The target is a bacterial protein of the pyridoxamine 5'-phosphate oxidase family, or possibly one domain of it: MKKIFAILLAAAFVACSSENTPAEQSAPAPVKIDHAAYSSPNAAAQQRVYDYMKGIGVFYIATVDGDQPRVRPFGALHIYEGKMYIITGHKKRVAQQLAANPKVEFCAQKDSEWVRVACTLVEDERVEAKKAYLDAYPHLRGQYNENDDNTAIYYLKDATATFSSFTTADETVKF

The starting design is a minibinder of 71 residues: QKLTASERYNKYFKEAKDELKRQLRARNGGAEEFTDADLEALEDFDHASQFPVDEKTTSEEMKRRLRALIQ

Computed backbone of the complex, before any changes:
């Protein structure tokens, strides 16, 4: 009786504490995302933010590491299937942080102007999406490969961009 | 051989990353394993491969930019 109860508790505890728990990791709802079906609800705002941040060249992404904010530089942006993507690697701390909490904020600044973009980053695991990225940015093939287990791309979803400067009132757009 | 600006930058990026690894190991008394803080620095440096370059950027300017990130 006690051995059977202990075994049941250990199995239930392992199942509850494993990556197979039904809650936040492997939801019982459809877990397979049709990435091709999603696109920004405001393509013009997306293009404006893309052009602004691409024109600056370097942008920063803030992630959450438990209760600790982290921020890192990035330089590549890519629009594909109506979505704006960033690229990194699964082996990096940033990818682990995104898996635990996909809510982020971008910041890019030049002179007395800047943009902040609050959004959710959604991983797209499709080889064809990674290939499209690397075909558009072939120099990244020195660090990334669409067929490996490390290359990771993410698109922005539910994004709010705030454009700021010393001389103008803030302007907010959603995409 | 004639490398594009992007190919030249990628070559110099690898050289600068190797230099960063040497500096981190020297700071740790020659230890082969990197600390968690060192791994974060290396991972952040890896994103510099994404920084924009154009064909007008000289090799010396590319080297200067990458060395500044190590400092």
């Amino acid at each position: 009786m006690k051995k059977i109860f202990a075994i049941l508790l250990a199995a239930a505890f392992v199942a509850c504490s494993s990556e197979n728990t039904p809650a936040e990791q492997s939801a019982p709802a459809p877990v397979k995302i049709d990435h091709a079906a999603y696109s920004s609800p405001n393509a013009a705002a997306q293009q404006r933010v893309y052009d602004y941040m691409k024109g600056i060249g370097v942008f920063y992404i803030a992630t959450v590491d438990g209760d600790q904010p982290r921020v890192r530089p990035f330089g590549a942006l890519h629009i594909y299937e109506g979505k704006m993507y960033i690229i990194t690697g699964h082996k990096k701390r940033v990818a682990q942080q995104l898996a635990a909490n996909p809510k982020v904020e971008f910041c890019a600044q030049k002179d007395s102007e800047w943009v902040r973009v609050a959004c959710t980053l959604v991983e797209d695991e499709r080889v064809e999406a990674k290939k499209a990225y690397l075909d558009a940015y072939p120099h990244l093939r020195g660090q990334y490969n669409e067929n490996d287990d490390n290359t990771a791309i993410y698109y922005l979803k539910d994004a709010t961009a705030t454009f700021s400067s010393f001389t103008t009132a803030d302007e907010t757009v959603k995409f | 051989q004639k490398l594009t600006a992007s190919e030249r930058y990628n070559k110099y990026f690898k050289e600068a990353k190797d230099e960063l690894k040497r500096q981190l190991r020297a700071r740790n008394g020659g230890a082969e394993e990197f600390t968690d803080a060192d791994l974060e620095a290396l991972e952040d440096f890896d994103h510099a491969s994404q920084f924009p370059v154009d064909e007008k950027t000289t090799s010396e300017e590319m080297k200067r930019r990458l060395r500044a990130l190590i400092q």

The site on the target includes a strand and loop running from Arg72 to Ala76, a second strand carrying Ile87 and Thr88, a basic patch at Lys92 and Arg93, and a helical stretch around His139 and Gln143. The binder's second helix turns acidic side chains toward the basic residues, while its His47 and Gln50 hydrogen-bond along the strands and loop. Its first helix rests against the helical stretch.

All structures and binding outcomes here come from computation, and none has been measured in an assay. Each mutant is made from, and compared with, the current lead, meaning the best design so far.

## Leu39Gly

Would Leu39Gly help or hurt the interaction with the target?

Prediction: It hurts, badly.

Leu39, in the binder's second helix, only grazes the target's Arg93, yet with glycine here the binder can no longer be placed reliably. So light a contact hardly explains the loss. Glycine favors helices much less than leucine does and offers no side chain to bury, so the damage may be to the binder's own structure.

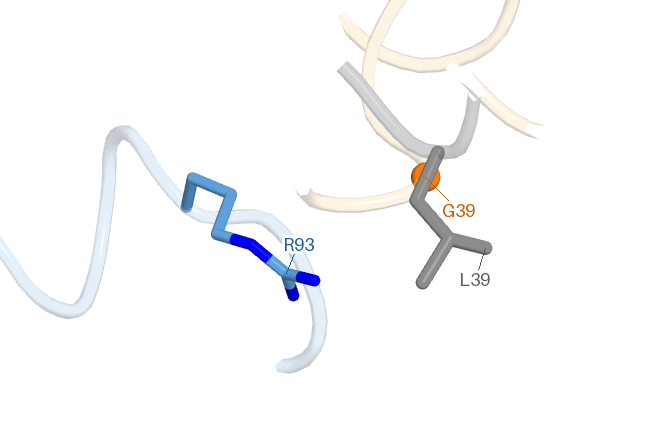
Leu39Gly overlaid on the earlier design's pose near target Arg93, with the old side chain in gray, the new residue in orange and the target in blue. Here and below, any dashes link polar atoms that lie close in one sampled model; some don't hold up in repeat predictions, and the text doesn't count them.

## Glu43Gly

Is the Glu43Gly mutant a stronger or weaker binder than the current lead?

Prediction: Much weaker.

One helical turn along, the binder's Glu43 lies against target Lys92 and Arg93 and hydrogen-bonds to the Arg93 backbone. With glycine, no convincing bound arrangement emerges. Losing those side-chain contacts and loosening the helix could both contribute.

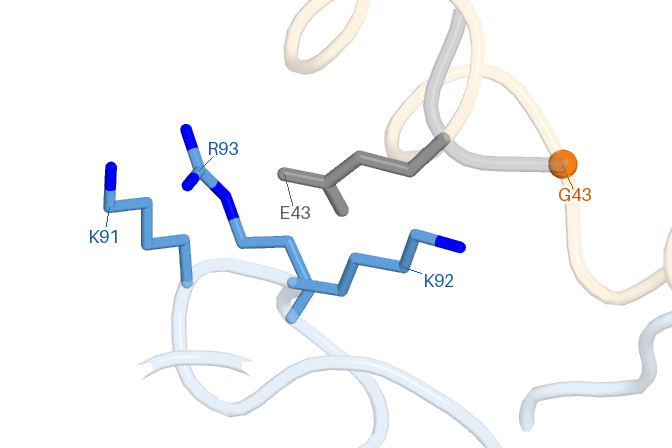
Glu43Gly overlaid on the earlier design's pose, with target Lys91, Lys92 and Arg93.

## Glu43Met

In which direction does Glu43Met push binding?

Prediction: Steeply downward.

Methionine is long and comfortable in a helix, but the binder's placement is again uncertain. Taken with the glycine result, this suggests that the position needs glutamate's carboxylate, which can accept a backbone hydrogen bond and complement the target's basic patch.

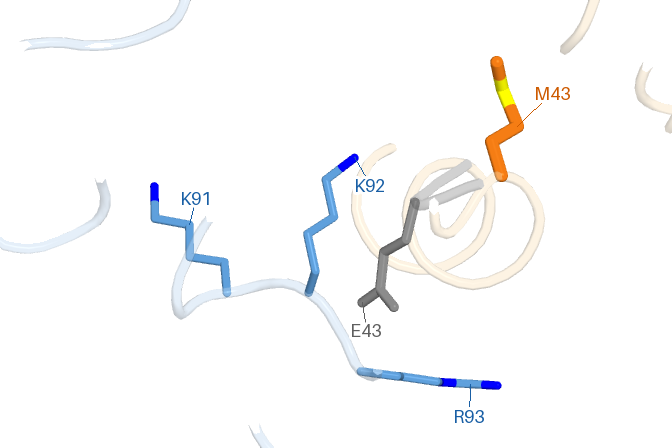
Glu43Met beside target Lys91, Lys92 and Arg93.

## Phe13Asn

What verdict describes the effect of Phe13Asn on binding?

Prediction: Decline.

Phe13, in the binder's first helix, leans on target Gln143, which the smaller asparagine scarcely reaches. Neighbors on that helix pick up contacts with target Pro138, His139 and Gly142, but binder Asp44 loses its salt bridge to Arg72, and binder His47 its hydrogen bond to the Pro73 backbone. The broad aromatic ring probably helps seat the binder.

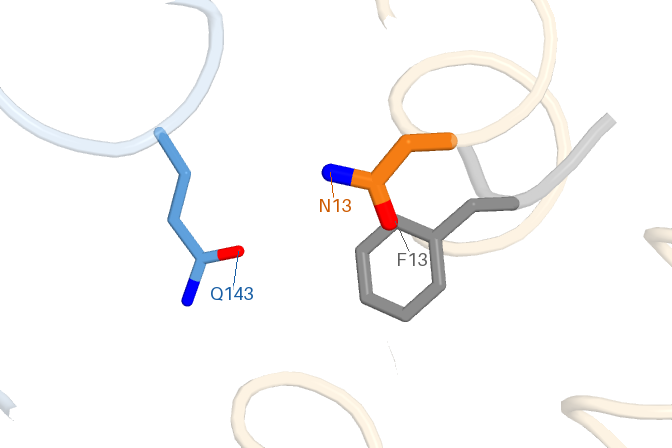
Phe13Asn next to target Gln143.

## Asp44Leu

How does Asp44Leu alter the interaction between binder and target?

Prediction: It leaves the interaction essentially unaltered.

Asp44, in the binder's second helix, forms a salt bridge with target Arg72. Leucine gives up the charge pair but rests against both Arg72 and Pro73. Either the added nonpolar contact compensates, or the salt bridge is worth little. The starting design remains the current lead.

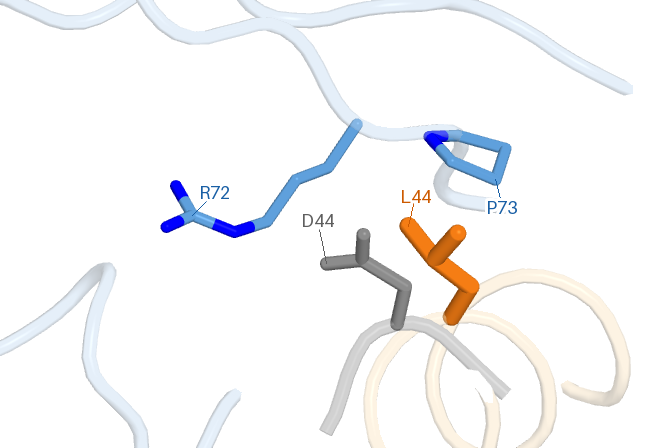
Asp44Leu with target Arg72 and Pro73.

## Leu66Phe

Does Leu66Phe help or hurt the interaction?

Prediction: It helps a great deal, and this mutant becomes the current lead.

Position 66 lies in the binder's third helix, where neither residue keeps up any contact with the target. The interface shifts nonetheless. Binder Tyr9 now meets target His139, binder Asn10 hydrogen-bonds to that residue's backbone, and binder Asp44 touches target Pro73. Meanwhile the binder's Glu40 and Asp44 lose their salt bridges to target Arg72, and its His47 lets go of the Pro73 backbone.

The effect appears to be indirect. The larger aromatic side chain may change how the binder's helices fit together, and so how they meet the target.

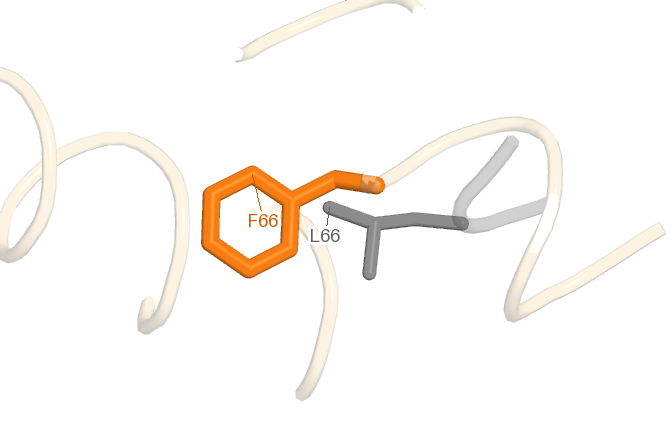
Leu66Phe, with no target residue close enough to be drawn.

## Val53Ile

Is the Val53Ile mutant stronger or weaker than the current lead, which now carries Phe66?

Prediction: Weaker.

Val53 sits in the loop after the binder's second helix and touches target His139, as does isoleucine. Binder Asp46 and Ser49 gain hydrogen bonds to target Gln143, while those from binder Asn10 to His139 and from the binder's Asp36 backbone to Arg93 disappear. In this version of the loop, the extra carbon may nudge the binder into a less favorable position.

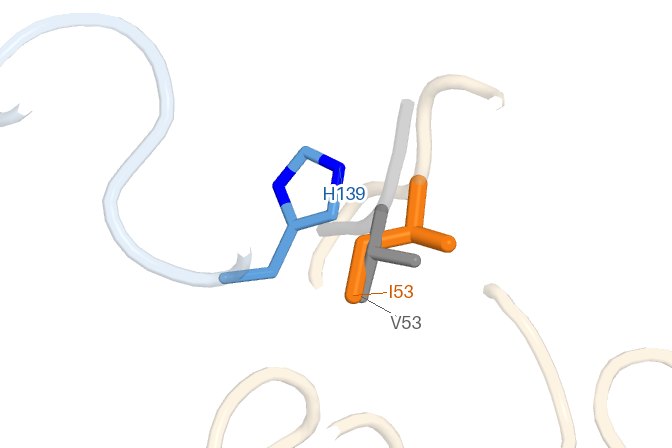
Val53Ile against target His139.

## Val53Tyr

Which way does Val53Tyr move binding?

Prediction: Downward, by a long way.

Tyrosine also touches target His139, and binder Glu40 even regains its salt bridge to target Arg72, so the contacts do not explain the drop. One possibility is that a bulky ring fits this loop poorly.

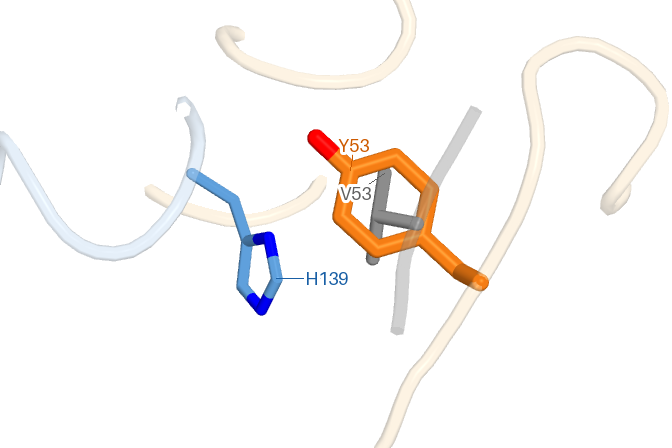
Val53Tyr against target His139.

## Ala48Thr

What does Ala48Thr mean for binding?

Prediction: Decline, and a large one.

Ala48, near the end of the binder's second helix, nestles against target Pro73, and threonine fails to hold that contact. The binder also loses hydrogen bonds from His47, Gln50 and Phe51 to target Gly75, Tyr144 and His139, respectively. Others form with target Pro73, His139 and Gln143 without making up the difference. A branched, polar side chain seems to unsettle a snug fit made for a methyl group.

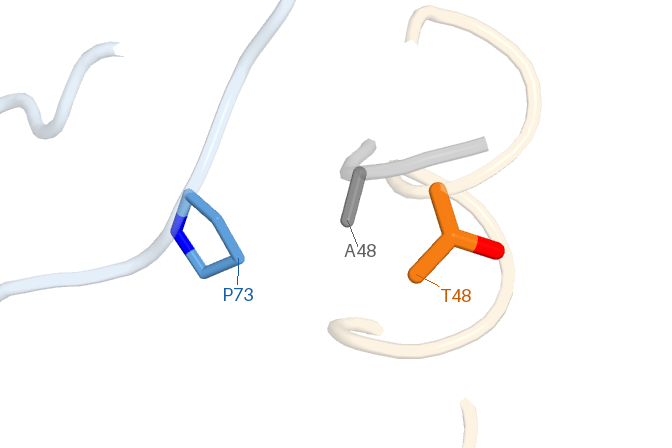
Ala48Thr near target Pro73.

## Ser6Val

What does Ser6Val do to the interaction?

Prediction: It leaves it much as it is.

Ser6, in the binder's first helix, touches target His139. Valine extends that contact to Pro138, but binder Asn10 loses its hydrogen bond to the His139 backbone. The gain and loss may roughly cancel, and serine stays.

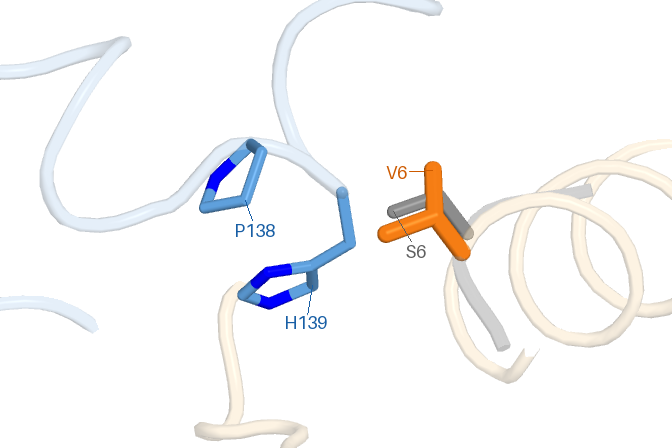
Ser6Val with target Pro138 and His139.

## His47Tyr

Would His47Tyr help or hurt binding?

Prediction: It hurts severely.

In the current lead, the binder's His47 lies against target Phe74 and Lys92, hydrogen-bonds to Thr88 and pairs backbone to backbone with Gly75. Tyrosine instead contacts Arg72 and Pro73. Further along the helix, target Arg93 trades binder Asp36 for Glu43 and Asp44 as its salt-bridge partners. The longer ring probably cannot fit where histidine makes its hydrogen bonds.

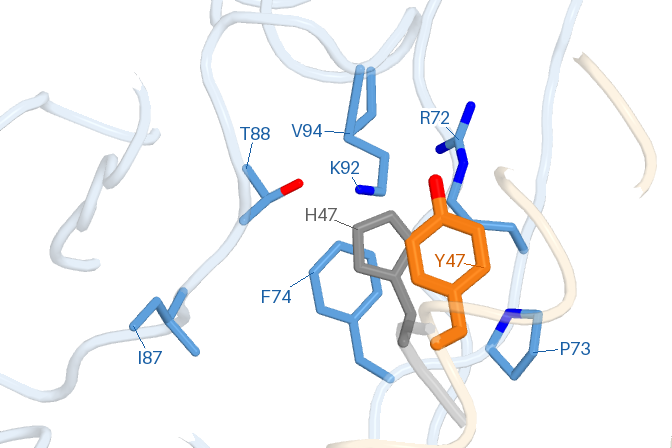
His47Tyr among target residues including Arg72, Pro73, Phe74, Thr88 and Lys92.

## Pro52Ser

Does the Pro52Ser mutant bind more strongly or more weakly than the current lead?

Prediction: More strongly, so Ser52 joins Phe66 in the current lead.

This binder loop position has little direct contact either way: proline brushes target Gly75 and His139, and serine brushes Lys54 and His139. Elsewhere, binder Glu43 gains a salt bridge to target Arg93, while the backbone of binder Asp36 loses its hydrogen bond to that arginine. Removing proline's rigid ring may let the loop and the preceding helix settle more comfortably.

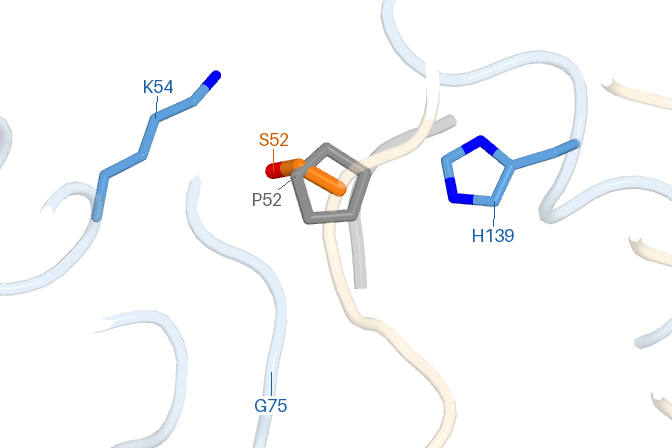
Pro52Ser with target Lys54, Gly75 and His139.

## Val53Ile beside Ser52

With serine now next door, in which direction does Val53Ile push binding?

Prediction: Nowhere much; it stays put.

Valine and isoleucine again both touch target His139, but this time the other contacts hold. A more flexible loop may absorb the extra bulk that is costly beside proline, a reminder that a substitution's effect can depend on its neighbors. Valine is kept.

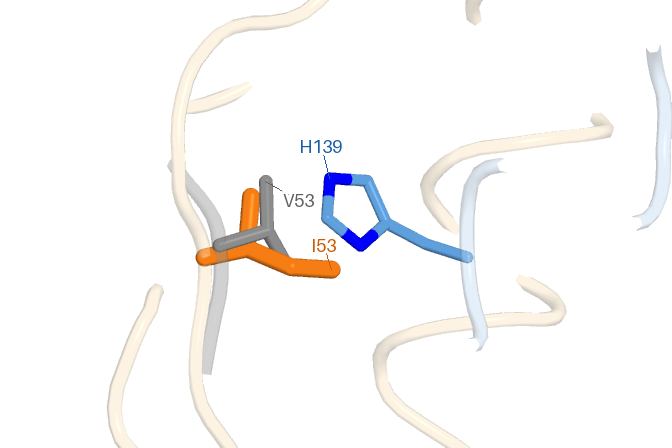
Val53Ile in the Ser52 design, next to target His139.

## Asp46Trp

Which word sums up the binding consequence of Asp46Trp?

Prediction: Decline.

Asp46, in the binder's second helix, forms a salt bridge with target Lys92. Tryptophan spreads across target Thr88, Gly89, Lys92 and Tyr144, but that bridge is gone, as is the one from binder Glu43 to target Arg93. Beside this basic patch, matching the charge appears to matter more than covering extra surface.

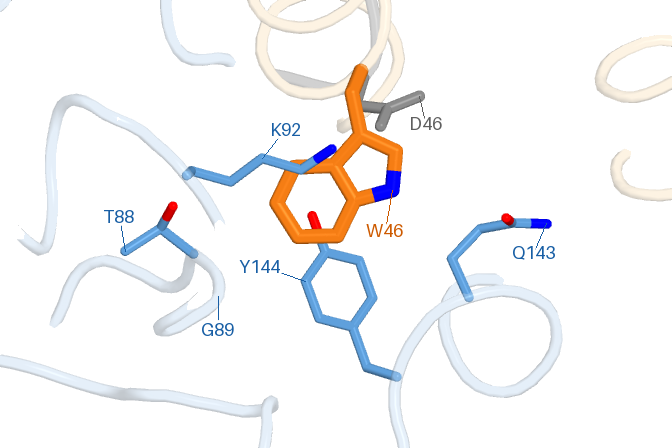
Asp46Trp with target Thr88, Gly89, Lys92, Gln143 and Tyr144.

## Asn28Ser

How does Asn28Ser change the interaction?

Prediction: It makes no real difference.

Neither small polar residue has lasting contact with the target from this spot in the binder's first helix. Binder Tyr9 gains a contact with target Leu140, to no evident benefit, and the substitution is not carried forward.

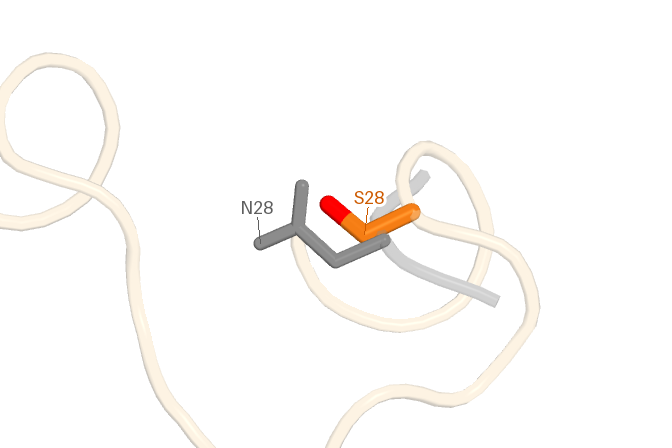
Asn28Ser, with no target residue near enough to show.

## Tyr9Trp

Is Tyr9Trp a help or a hindrance to binding?

Prediction: A hindrance.

Tyr9, in the binder's first helix, rests on target His139. Tryptophan keeps that contact and reaches Leu140 too, so the contacts alone leave the loss unexplained. The larger ring may be awkward to accommodate between the helix and the target.

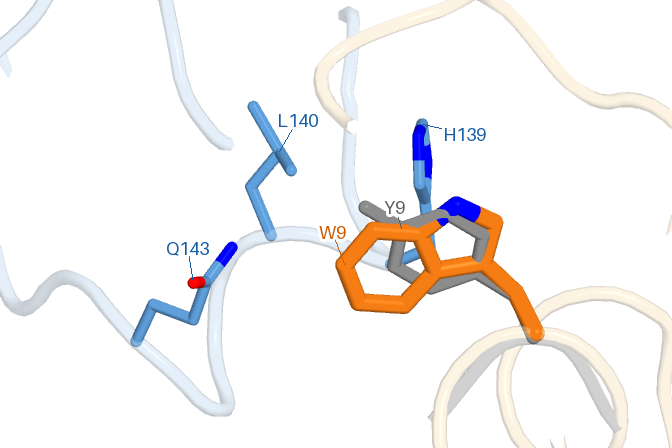
Tyr9Trp with target His139, Leu140 and Gln143.

## Ser49Ala

Is the Ser49Ala mutant a stronger or weaker binder than the current lead?

Prediction: Neither; it is about on par.

Ser49, at the end of the binder's second helix, hydrogen-bonds to target Gln143, whereas alanine makes no persistent contact. The bond seems dispensable, perhaps because water can replace it or because alanine's preference for helices offsets the loss. The current lead keeps serine.

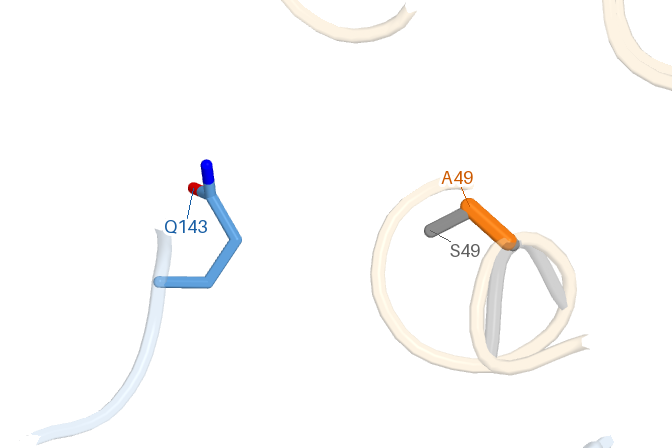
Ser49Ala near target Gln143.

## His47Asp

Where does His47Asp send binding?

Prediction: Downward.

Aspartate preserves histidine's contact with target Phe74 and the hydrogen bonds to Gly75 and Thr88, and adds a salt bridge to Lys92. However, the binder's Glu40 loses a salt bridge to target Arg93, its Asp44 leaves Pro73, and its Gln50 no longer hydrogen-bonds to Tyr144. Together with the tyrosine result, this suggests that histidine's size and shape help keep the surrounding interface aligned.

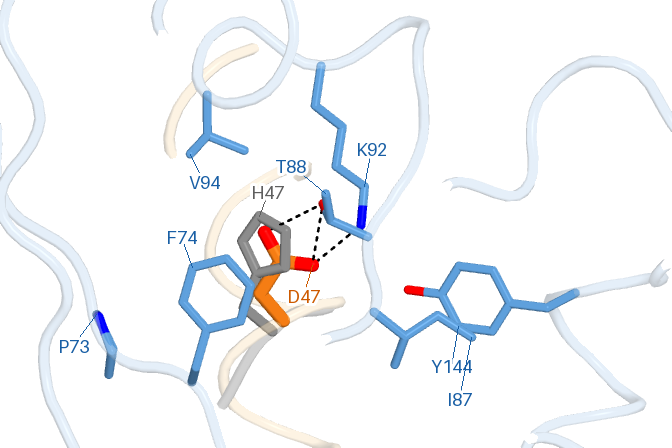
His47Asp among target residues including Pro73, Phe74, Thr88, Lys92 and Tyr144.

## What this target wants

The best design overall carries Leu66Phe and Pro52Ser. Its interface is confidently modelled, and it is predicted to bind far better than the starting design.

Its sequence is: QKLTASERYNKYFKEAKDELKRQLRARNGGAEEFTDADLEALEDFDHASQFSVDEKTTSEEMKRRFRALIQ

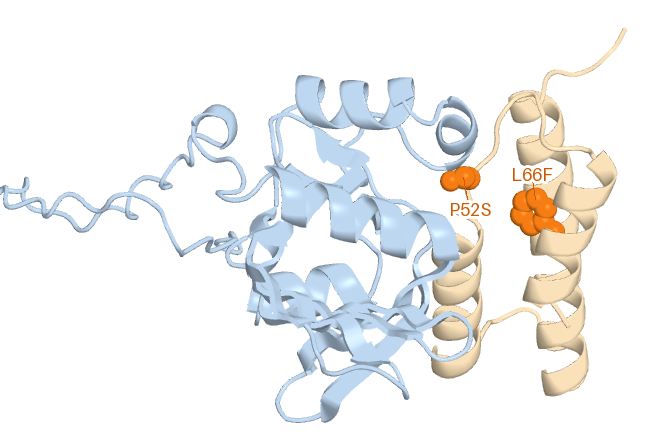
The final complex, with the target in pale blue, the binder in pale orange and the side chains from Pro52Ser and Leu66Phe as orange spheres.

The predictions favor an acidic helix facing the target's basic patch. Binder Asp36, Glu40 and Glu43 pair with target Arg93, and binder Asp46 with target Lys92. The case for an acid is strongest at position 43 and is also supported at 46, while 36 and 40 are untested. Salt bridges to target Arg72 appear expendable.

Along the target's strands, the predictions favor histidine at binder position 47 and a small alanine at 48. Binder Gln50, though never varied, hydrogen-bonds to target Tyr144 and the backbones of Gly75, Ala76 and Ile87. Around target His139 and Gln143, the preferred binder residues are tyrosine at 9, phenylalanine at 13 and a compact aliphatic side chain at 53. Binder positions 6, 28, 44 and 49 each tolerate the one substitution tried.

Both predicted gains come from positions with little or no target contact, phenylalanine at 66 and serine at 52, so the binder's own packing and loop shape probably matter alongside its contact surface. The predictions argue against glycine at 39 or 43, against removing the acids at 43 and 46, and against larger rings at 9 and 47 or an aromatic one at 53, even when the bigger side chain touches more of the target.